Mutating an antibody Fv against a Streptomyces DUF5988 protein

The target is a DUF5988 family protein from Streptomyces, possibly a single domain of it. Its site combines strand residues with a loop rich in glycine, proline and acidic side chains. Every structure and binding outcome here is predicted, and none is measured.

Target sequence: MGTPHRLTQSLLIALEGGPPEVPDTVRVQTAARPEKVAVAYYGRHEHYEFTGCHVPVQDGTAPLYRWTYSTKIAE

Starting design: VH: EVQLVESGGGLMRPGGSLKLSCAASGFTFGLYKMSWVRQTPEKRLEWVAYINPYETAAYYADTEKGRFTISRDNAKNTLYLQLSSLKIEDTAMYYCVRGPSDESGGLYWGQGTSVTVSS VL: DIKMTQSPSSMYASLGERVTFTCKASQDVYNFVSWFQQRPGKSPKTLIYRASNLADGVPSRFSGSGSGQDYSLTISSLEYEDMGVYFCLQTRDHQQTFGGGTKLELK

Here is the predicted structure of the unmutated complex.
């Protein structure tokens, strides 16, 4: 029974609706598809929710997340 | 090798409609945000609209107030801008622009197509 | 909307001079500033993206700097082909806004 205790997994997700320079895809560290994600980008968190849809990306499909709001990262 | 070639401009009367096209080549079109930017006769640059790669979200300059529609056909590598209820103030050179994108090295500008609105 | 202010509207400089363009944002734009050159009769060409990154094919005499609300484009040694109008753009928000431009003319 040799399953790693802290297996790092990642998921490629697609983003829409955030500031124009936020990437269209990001990789997030998660064991399962979350309902909500926060993407840190230049001093802020951009918050997204899963739309229930998947979209084509370079090497397959990705779950699509839609922007909801922005918060400032505490220093 | 990246090319963006706009077409469909012309001379229009106020209240008219016009559809601009942009043929894209030299890159994977469906991976990029695409934009329209215009330059007025006074040489001011104004962002008009952008559309995400997935055709699911589009954004417009507040000044257009629902008169313009950006769209894309990823199978044809083509970006569109439908101009409606044209005003004299819409007179400009309209540029197809690739971007913004975190991976592409900045905006890439097309050659422009001219729209003139006059009575 | 975030206002981008470029001043002056025109500059005069001699070949070989160091030239600096400035652009001030009405609020923090987090280095989401691009700089463009428009030569007479041509479409704009990207010089700098994300405040300080040189676009492909742009000569190394061009550089960008700044943070917060204050951004600059510098030509280290002016060449004849650098004549034209220089614009900044913020892409922090959906409502993307250009500066009014600065025309560079030979002295």
């Amino acid at each position: 029974m040799g399953t790693p205790h802290r297996l790092t997994q990642s998921l490629l997700i697609a983003l829409e609706g955030g500031p124009p320079e936020v990437p269209d895809t990001v990789r997030v560290q998660t064991a399962a598809r979350p309902e909500k994600v926060a993407v840190a980008y230049y001093g802020r968190h951009e918050h997204y929710e899963f739309t229930g849809c998947h979209v084509p990306v370079q090497d397959g499909t990705a779950p699509l997340y839609r922007w909801t709001y922005s918060t400032k990262i505490a220093e | 090798e990246v090319q963006l070639v706009e077409s469909g401009g012309g001379l229009m009367r106020p209240g008219g409609s016009l559809k601009l096209s942009c043929a894209a080549s030299g890159f994977t079109f469906g991976l990029y945000k695409m934009s329209w930017v215009r330059q007025t006769p006074e040489k001011r640059l104004e962002w008009v609209a952008y559309i995400n790669p997935y055709e699911t979200a589009a954004y417009y300059a507040d000044t257009e107030k629902g008169r313009f529609t950006i769209s894309r056909d990823n199978a044809k590598n083509t970006l569109y801008l439908q101009l409606s209820s044209l005003k004299i103030e819409d007179t400009a050179m309209y540029y197809c622009v690739r971007g913004p994108s975190d991976e592409s090295g900045g905006l890439y500008w097309g050659q422009g197509t001219s729209v003139t609105v006059s009575s | 909307d975030i206002k981008m202010t470029q001043s002056p509207s025109s500059m005069y400089a001699s070949l070989g001079e160091r030239v600096t363009f400035t652009c001030k944002a009405s609020q923090d734009v987090y280095n989401f500033v691009s700089w463009f050159q428009q030569r007479p009769g041509k479409s704009p060409k990207t010089l700098i993206y994300r405040a300080s990154n040189l676009a492909d094919g742009v000569p190394s005499r061009f550089s960008g700097s700044g943070s917060g609300q204050d951004y600059s484009l510098t030509i280290s040694s002016l060449e004849y082909e650098d004549m034209g109008v220089y614009f900044c753009l913020q892409t922090r928000d959906h409502q993307q806004t250009f500066g009014g431009g600065t025309k560079l003319e030979l002295k």

Numbering runs sequentially along each chain. Binder residues are marked heavy or light, and unmarked residues belong to the target.

At the start, the loop from G17 to D24 meets both chains. Heavy K33 forms a salt bridge with D24 and hydrogen bonds to the backbone of P20 and V22, while heavy Y50 and heavy P100 rest against P20. Heavy Y54 lies on the strand residues A14, V55 and L64, and the light chain covers E21, Y41 and Y42.

The first variant is heavy Y50W/light Y30F, and my guess from the prediction is that it weakens binding. Heavy W50 still meets P20, and light F30 extends from Y42 to G43 and R44. However, heavy N52 loses its hydrogen bond to E16 and heavy P100 leaves P20. Either mutation could be responsible, and the starting design remains the running best.

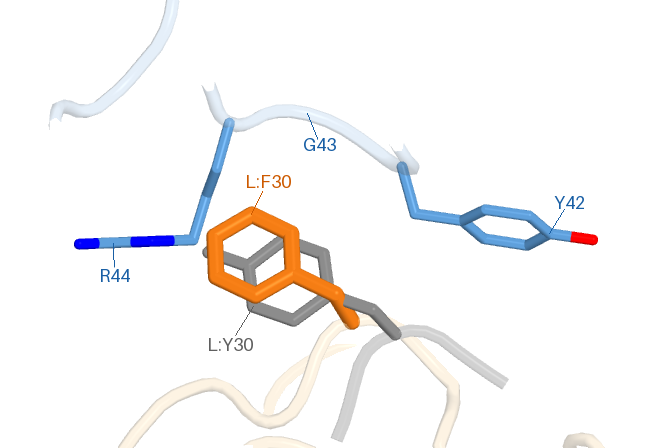
Light Y30F beside Y42, G43 and R44, with the old side chain gray, the new one orange and target residues blue. In every panel, a dashed line is a polar contact in that particular model; the text goes by what most predictions agree on, which may be fewer bonds.

Following heavy T56N/light Y30W, the binder is predicted to bind more weakly. Heavy T56 hydrogen bonds to E16, whereas the asparagine only grazes it. Light W30 trades Y42 for R44 and S70, and light F32 comes away from E21 and Y42. The larger ring may displace its neighbor, though the lost hydrogen bond could matter as much.

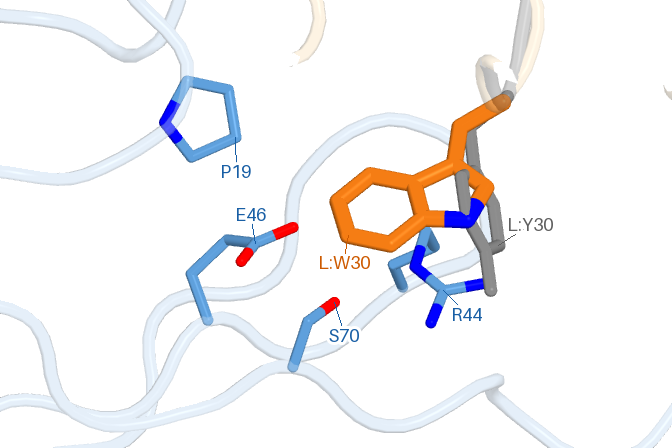
Light Y30W with P19, R44, E46 and S70, the old binder laid onto the new pose.

The heavy K33Y variant's predicted engagement with the target fades sharply. No reliable pose emerges, so its contacts cannot be read. Tyrosine lacks the charge that pairs lysine with D24, and its rigid ring probably cannot reach the loop backbone in the same way.

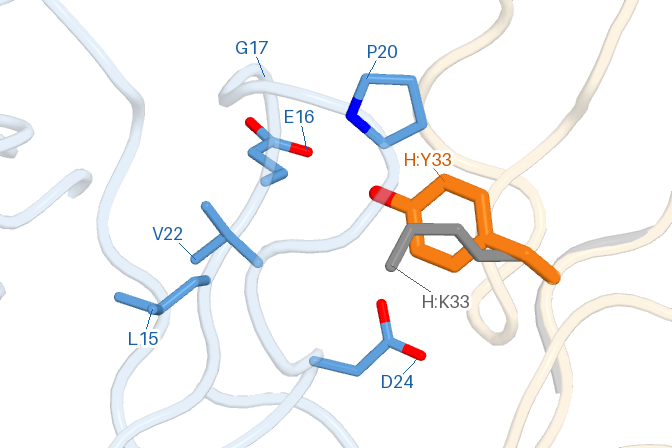
Heavy K33Y laid onto the earlier pose, near P20, V22 and D24.

The computed effect of heavy Y54F on binding is positive. Removing the hydroxyl gives up a hydrogen bond to the D24 backbone, and heavy N52 loses its bond to E16. The ring keeps A14 and V55 and now lies against D24 and T25 instead of L64. This largely nonpolar patch may suit a ring with no hydroxyl to desolvate. The mutation is carried forward in the running best.

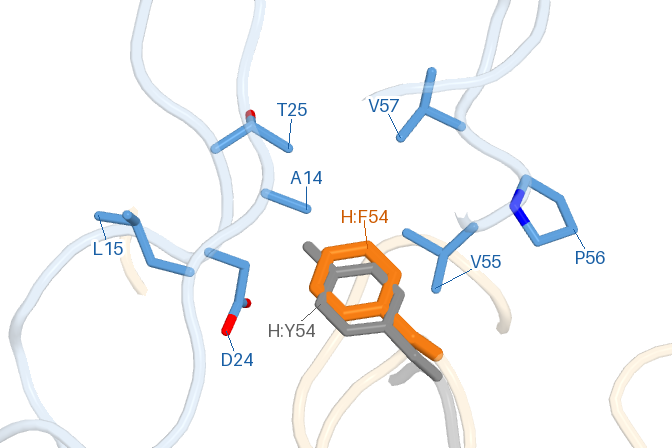
Heavy Y54F among A14, D24, T25 and V55.

With heavy N52R/F54L, the modelled hold on the target is far looser. In the running best, heavy N52 only brushes E16 while heavy F54 covers the strand patch, but the variant has no dependable placement. Arginine may be too bulky here, or leucine a poor substitute for the ring; the pair does not separate these possibilities.

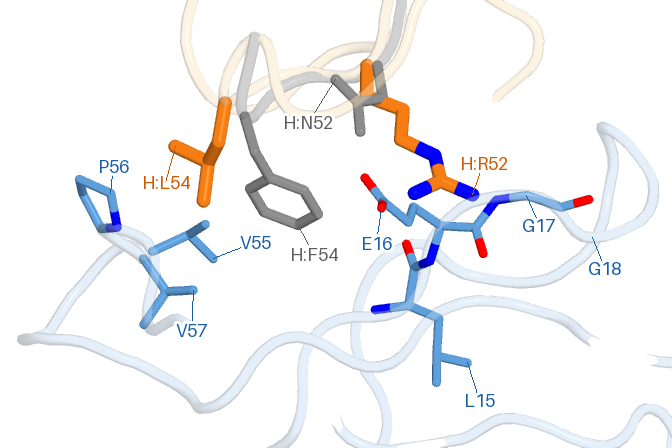
Heavy N52R/F54L laid onto the earlier pose, near E16, G17 and V55.

For heavy F54V, my reading of the prediction is that binding weakens greatly. The complex again has no trustworthy pose, this time from a single mutation. Short, branched valine probably cannot span A14, D24, T25 and V55 as phenylalanine does, which suggests that hydrophobicity alone is insufficient.

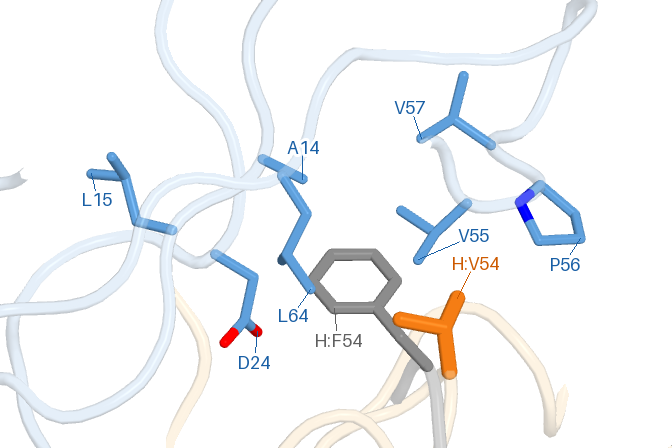
Heavy F54V laid onto the earlier pose, near A14, D24, V55 and L64.

Following light F32M/T91I, the binder is expected to bind about as strongly as before. Light M32 keeps Y41 but gives up E21 and Y42. Light I91 exchanges a hydrogen bond to E21 for added packing with P20, and light Y30 gains a hydrogen bond to R44. Gains and losses may cancel, and neither mutation is kept.

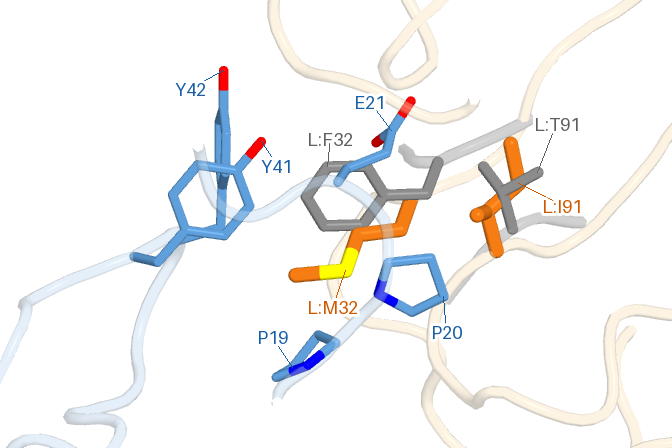
Light F32M/T91I with P20, E21, Y41 and Y42.

The heavy P100Y/light F32N variant's modelled engagement remains about steady. Heavy Y100 shifts from P20 to E21, where it forms a hydrogen bond. Light N32 hardly reaches the surface the phenylalanine covered, and heavy Y59 and light H94 lose their bonds to the G17 backbone. New contacts, including light N31 with Y42 and light Y30 with R44, may compensate. The running best is unchanged.

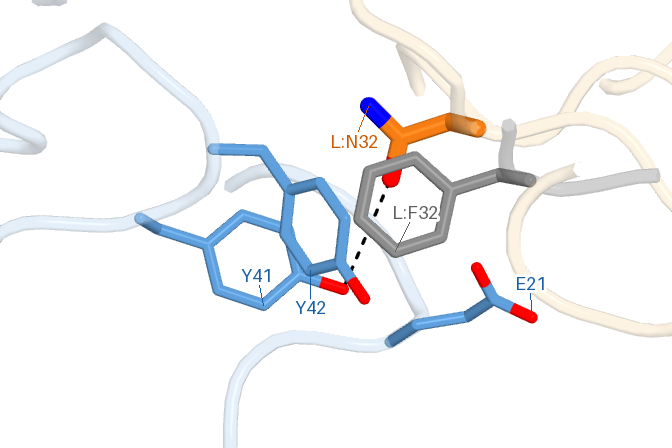
Light F32N beside E21, Y41 and Y42.

The predicted effect of heavy F54N/light R50S is strongly negative. The pair removes both the ring on the strand patch and an arginine that hydrogen bonds to Y42, and no convincing pose remains. Given the valine result, losing the ring is a plausible cause, although the serine's share is unknown.

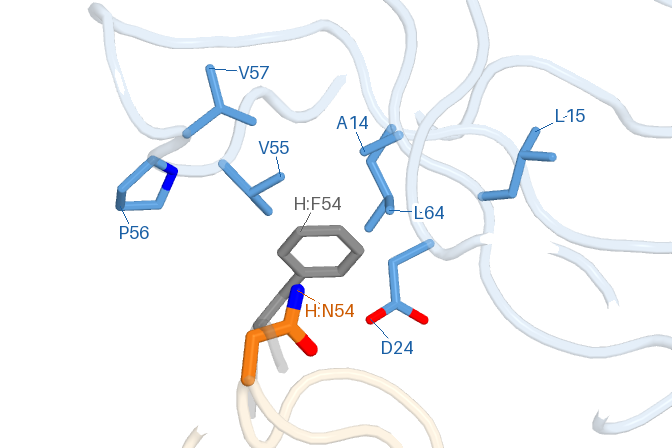
Heavy F54N with A14, D24, V55 and L64.

Changing to heavy P100A gives a looser predicted hold. Proline sits against P20, whereas alanine leaves it and only skims D24. No other contact changes, so the cost probably comes from that lost packing or from added flexibility in heavy CDR3.

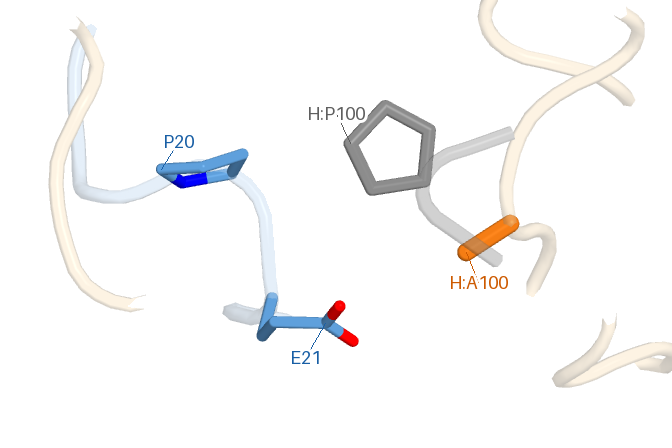
Heavy P100A near P20 and E21.

My guess from the model is that light R50F weakens binding. Phenylalanine still touches Y42 but cannot make arginine's hydrogen bond to it. Further away, heavy L31 leaves Q58, heavy P100 leaves P20 and heavy D102 leaves P23, suggesting that the ring alters how the whole Fv sits.

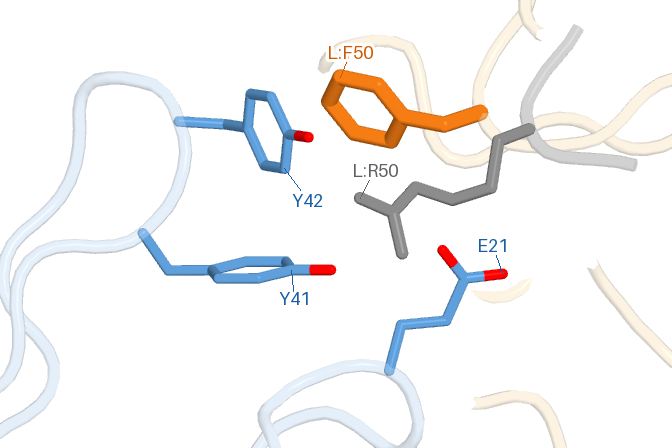
Light R50F beside E21, Y41 and Y42.

Following heavy Y59F, computed binding is about as strong as before. The ring stays against G17 and loses only its hydrogen bond to that residue's backbone. The bond appears to add little, perhaps because water can replace it. The running best keeps tyrosine.

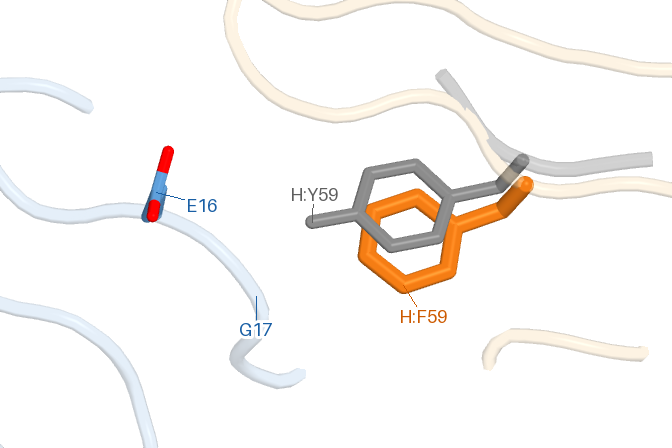
Heavy Y59F beside E16 and G17.

The heavy P53K variant's engagement is predicted to fade. Lysine keeps the contact with D24 and adds a hydrogen bond through its own backbone, while heavy D102 gains bonds to T25. Against that, heavy L31 loses Q58, heavy P100 loses P20 and light R50 loses its bond to Y42. Proline may help by shaping heavy CDR2, a role the new bonds would not replace.

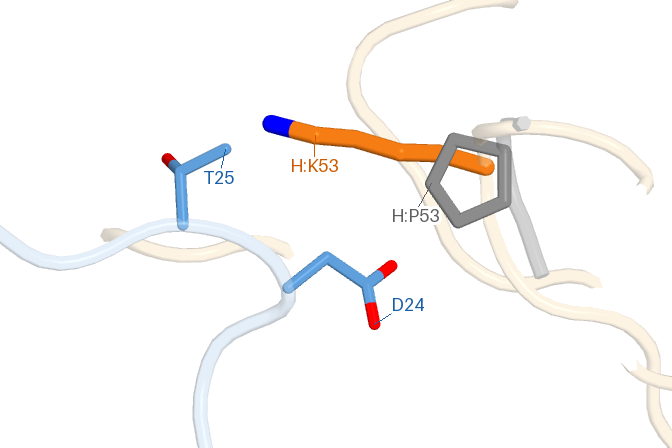
Heavy P53K next to D24 and T25.

The modelled effect of heavy K33Q is strongly negative. Glutamine hydrogen bonds to D24 and the P20 backbone, but the salt bridge, the bond to V22 and lysine's packing are gone. A new salt bridge from light R50 to E21 does not rescue it. Together with the tyrosine result, this points to a need for positive charge beside D24.

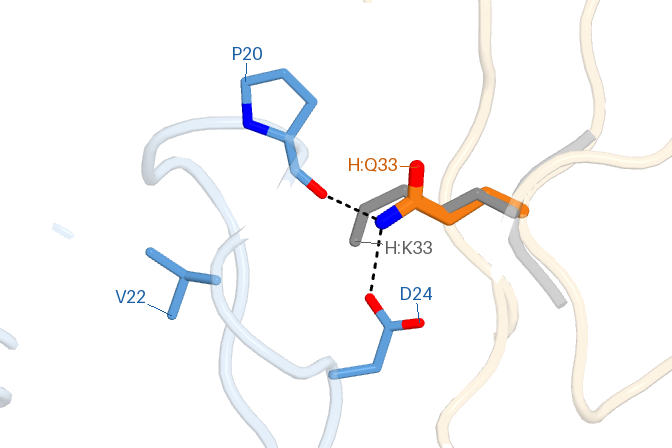
Heavy K33Q with P20, V22 and D24.

With light R50I, the predicted hold is neither clearly tighter nor looser, and the mutation is not kept. Isoleucine touches Y42 without a hydrogen bond, heavy D102 gains bonds to T25, and heavy P100 leaves P20. Since phenylalanine and isoleucine both lose the bond to Y42, that loss alone cannot explain their different outcomes. Shape or the new T25 contacts may account for it.

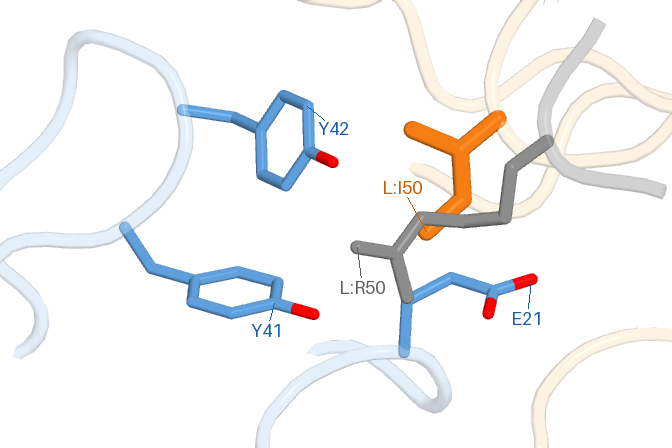
Light R50I beside E21, Y41 and Y42.

For heavy P100E/S101Y, I expect from the prediction that binding weakens greatly. Heavy E100 loses P20 and finds no lasting partner. Heavy Y101 hydrogen bonds to Q58, where serine only brushed E21, and heavy D102 leaves P23. An added carboxylate near an acidic loop is a plausible liability, but its effect is not isolated from the tyrosine's.

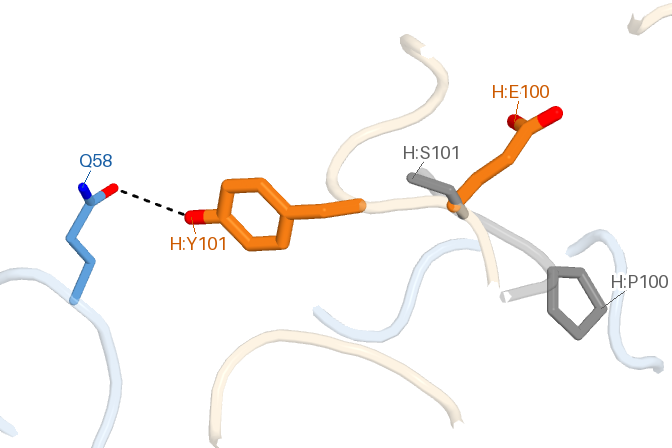
Heavy P100E/S101Y with Q58, the old binder laid onto the new pose.

Following heavy Y50I/S101E, the binder is computed to bind far more weakly. Heavy I50 scarcely reaches P20, which the tyrosine rested on, and heavy E101 brings its negative charge close to D24. Repulsion would fit this result and the previous one, though removing the aromatic ring may also contribute.

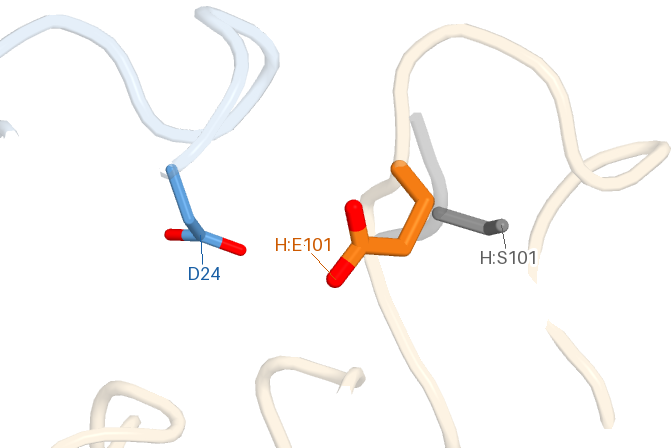
Heavy S101E near D24.

The heavy K33R/Y50F variant's predicted engagement intensifies, and both mutations join the running best. Heavy R33 preserves the D24 salt bridge and the bonds to the P20 and V22 backbone, while heavy F50 has no persistent target contact. Heavy D102 gains packing with D24 and hydrogen bonds to T25, although heavy P100 leaves P20 and light R50 loses its bond to Y42. Arginine's broad guanidinium group may bridge the carboxylate and backbone carbonyls well, but neither mutation can be credited alone.

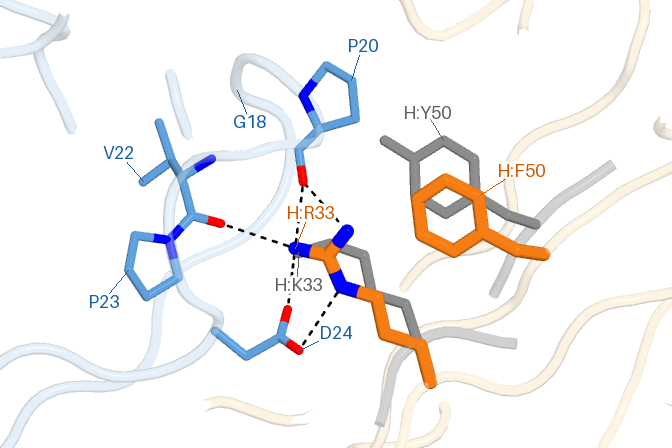
Heavy K33R/Y50F with P20, V22, P23 and D24.

The overall best design is heavy K33R/Y50F/Y54F with the light chain unchanged. It is predicted to bind far better than the start, and its interface is modelled with confidence.

Final design: VH: EVQLVESGGGLMRPGGSLKLSCAASGFTFGLYRMSWVRQTPEKRLEWVAFINPFETAAYYADTEKGRFTISRDNAKNTLYLQLSSLKIEDTAMYYCVRGPSDESGGLYWGQGTSVTVSS VL: DIKMTQSPSSMYASLGERVTFTCKASQDVYNFVSWFQQRPGKSPKTLIYRASNLADGVPSRFSGSGSGQDYSLTISSLEYEDMGVYFCLQTRDHQQTFGGGTKLELK

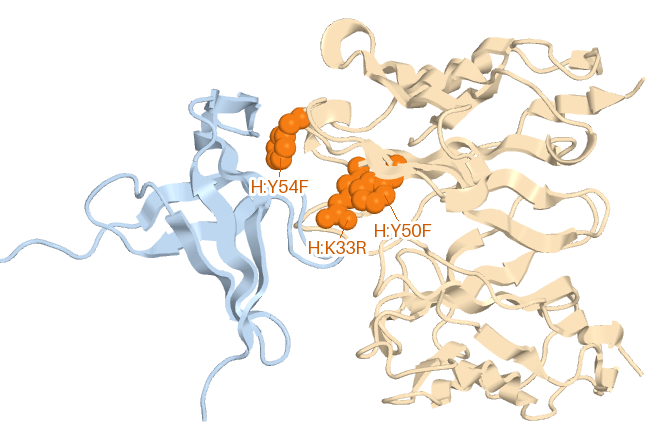
The final complex, with the target pale blue, the binder pale orange and heavy K33R/Y50F/Y54F as orange spheres.

The predictions favor a long, positively charged side chain at heavy 33, pairing with D24 and bonding to the backbone of P20 and V22. They also favor an aromatic ring at heavy 54, preferably phenylalanine, across A14, D24, T25 and V55. Proline is preferred over lysine at heavy 53 and over alanine at heavy 100, even though the latter position no longer rests on P20 in the final model.

Around these positions, heavy T56 bonds to E16, heavy D102 to T25 and light H94 to the G18 backbone. Light R50 and light T91 engage E21, while light Y30 and light F32 cover the Y41 and Y42 patch. This periphery allows some variation, tolerating phenylalanine at heavy 59, isoleucine at light 50 and, in paired mutations, replacements at light 32 and light 91.

The predictions argue against neutral residues at heavy 33, smaller nonaromatic residues at heavy 54 and phenylalanine at light 50. With less certainty, because the evidence comes from paired mutations, they also argue against adding acidic side chains at heavy 100 or heavy 101, near the target's already acidic loop.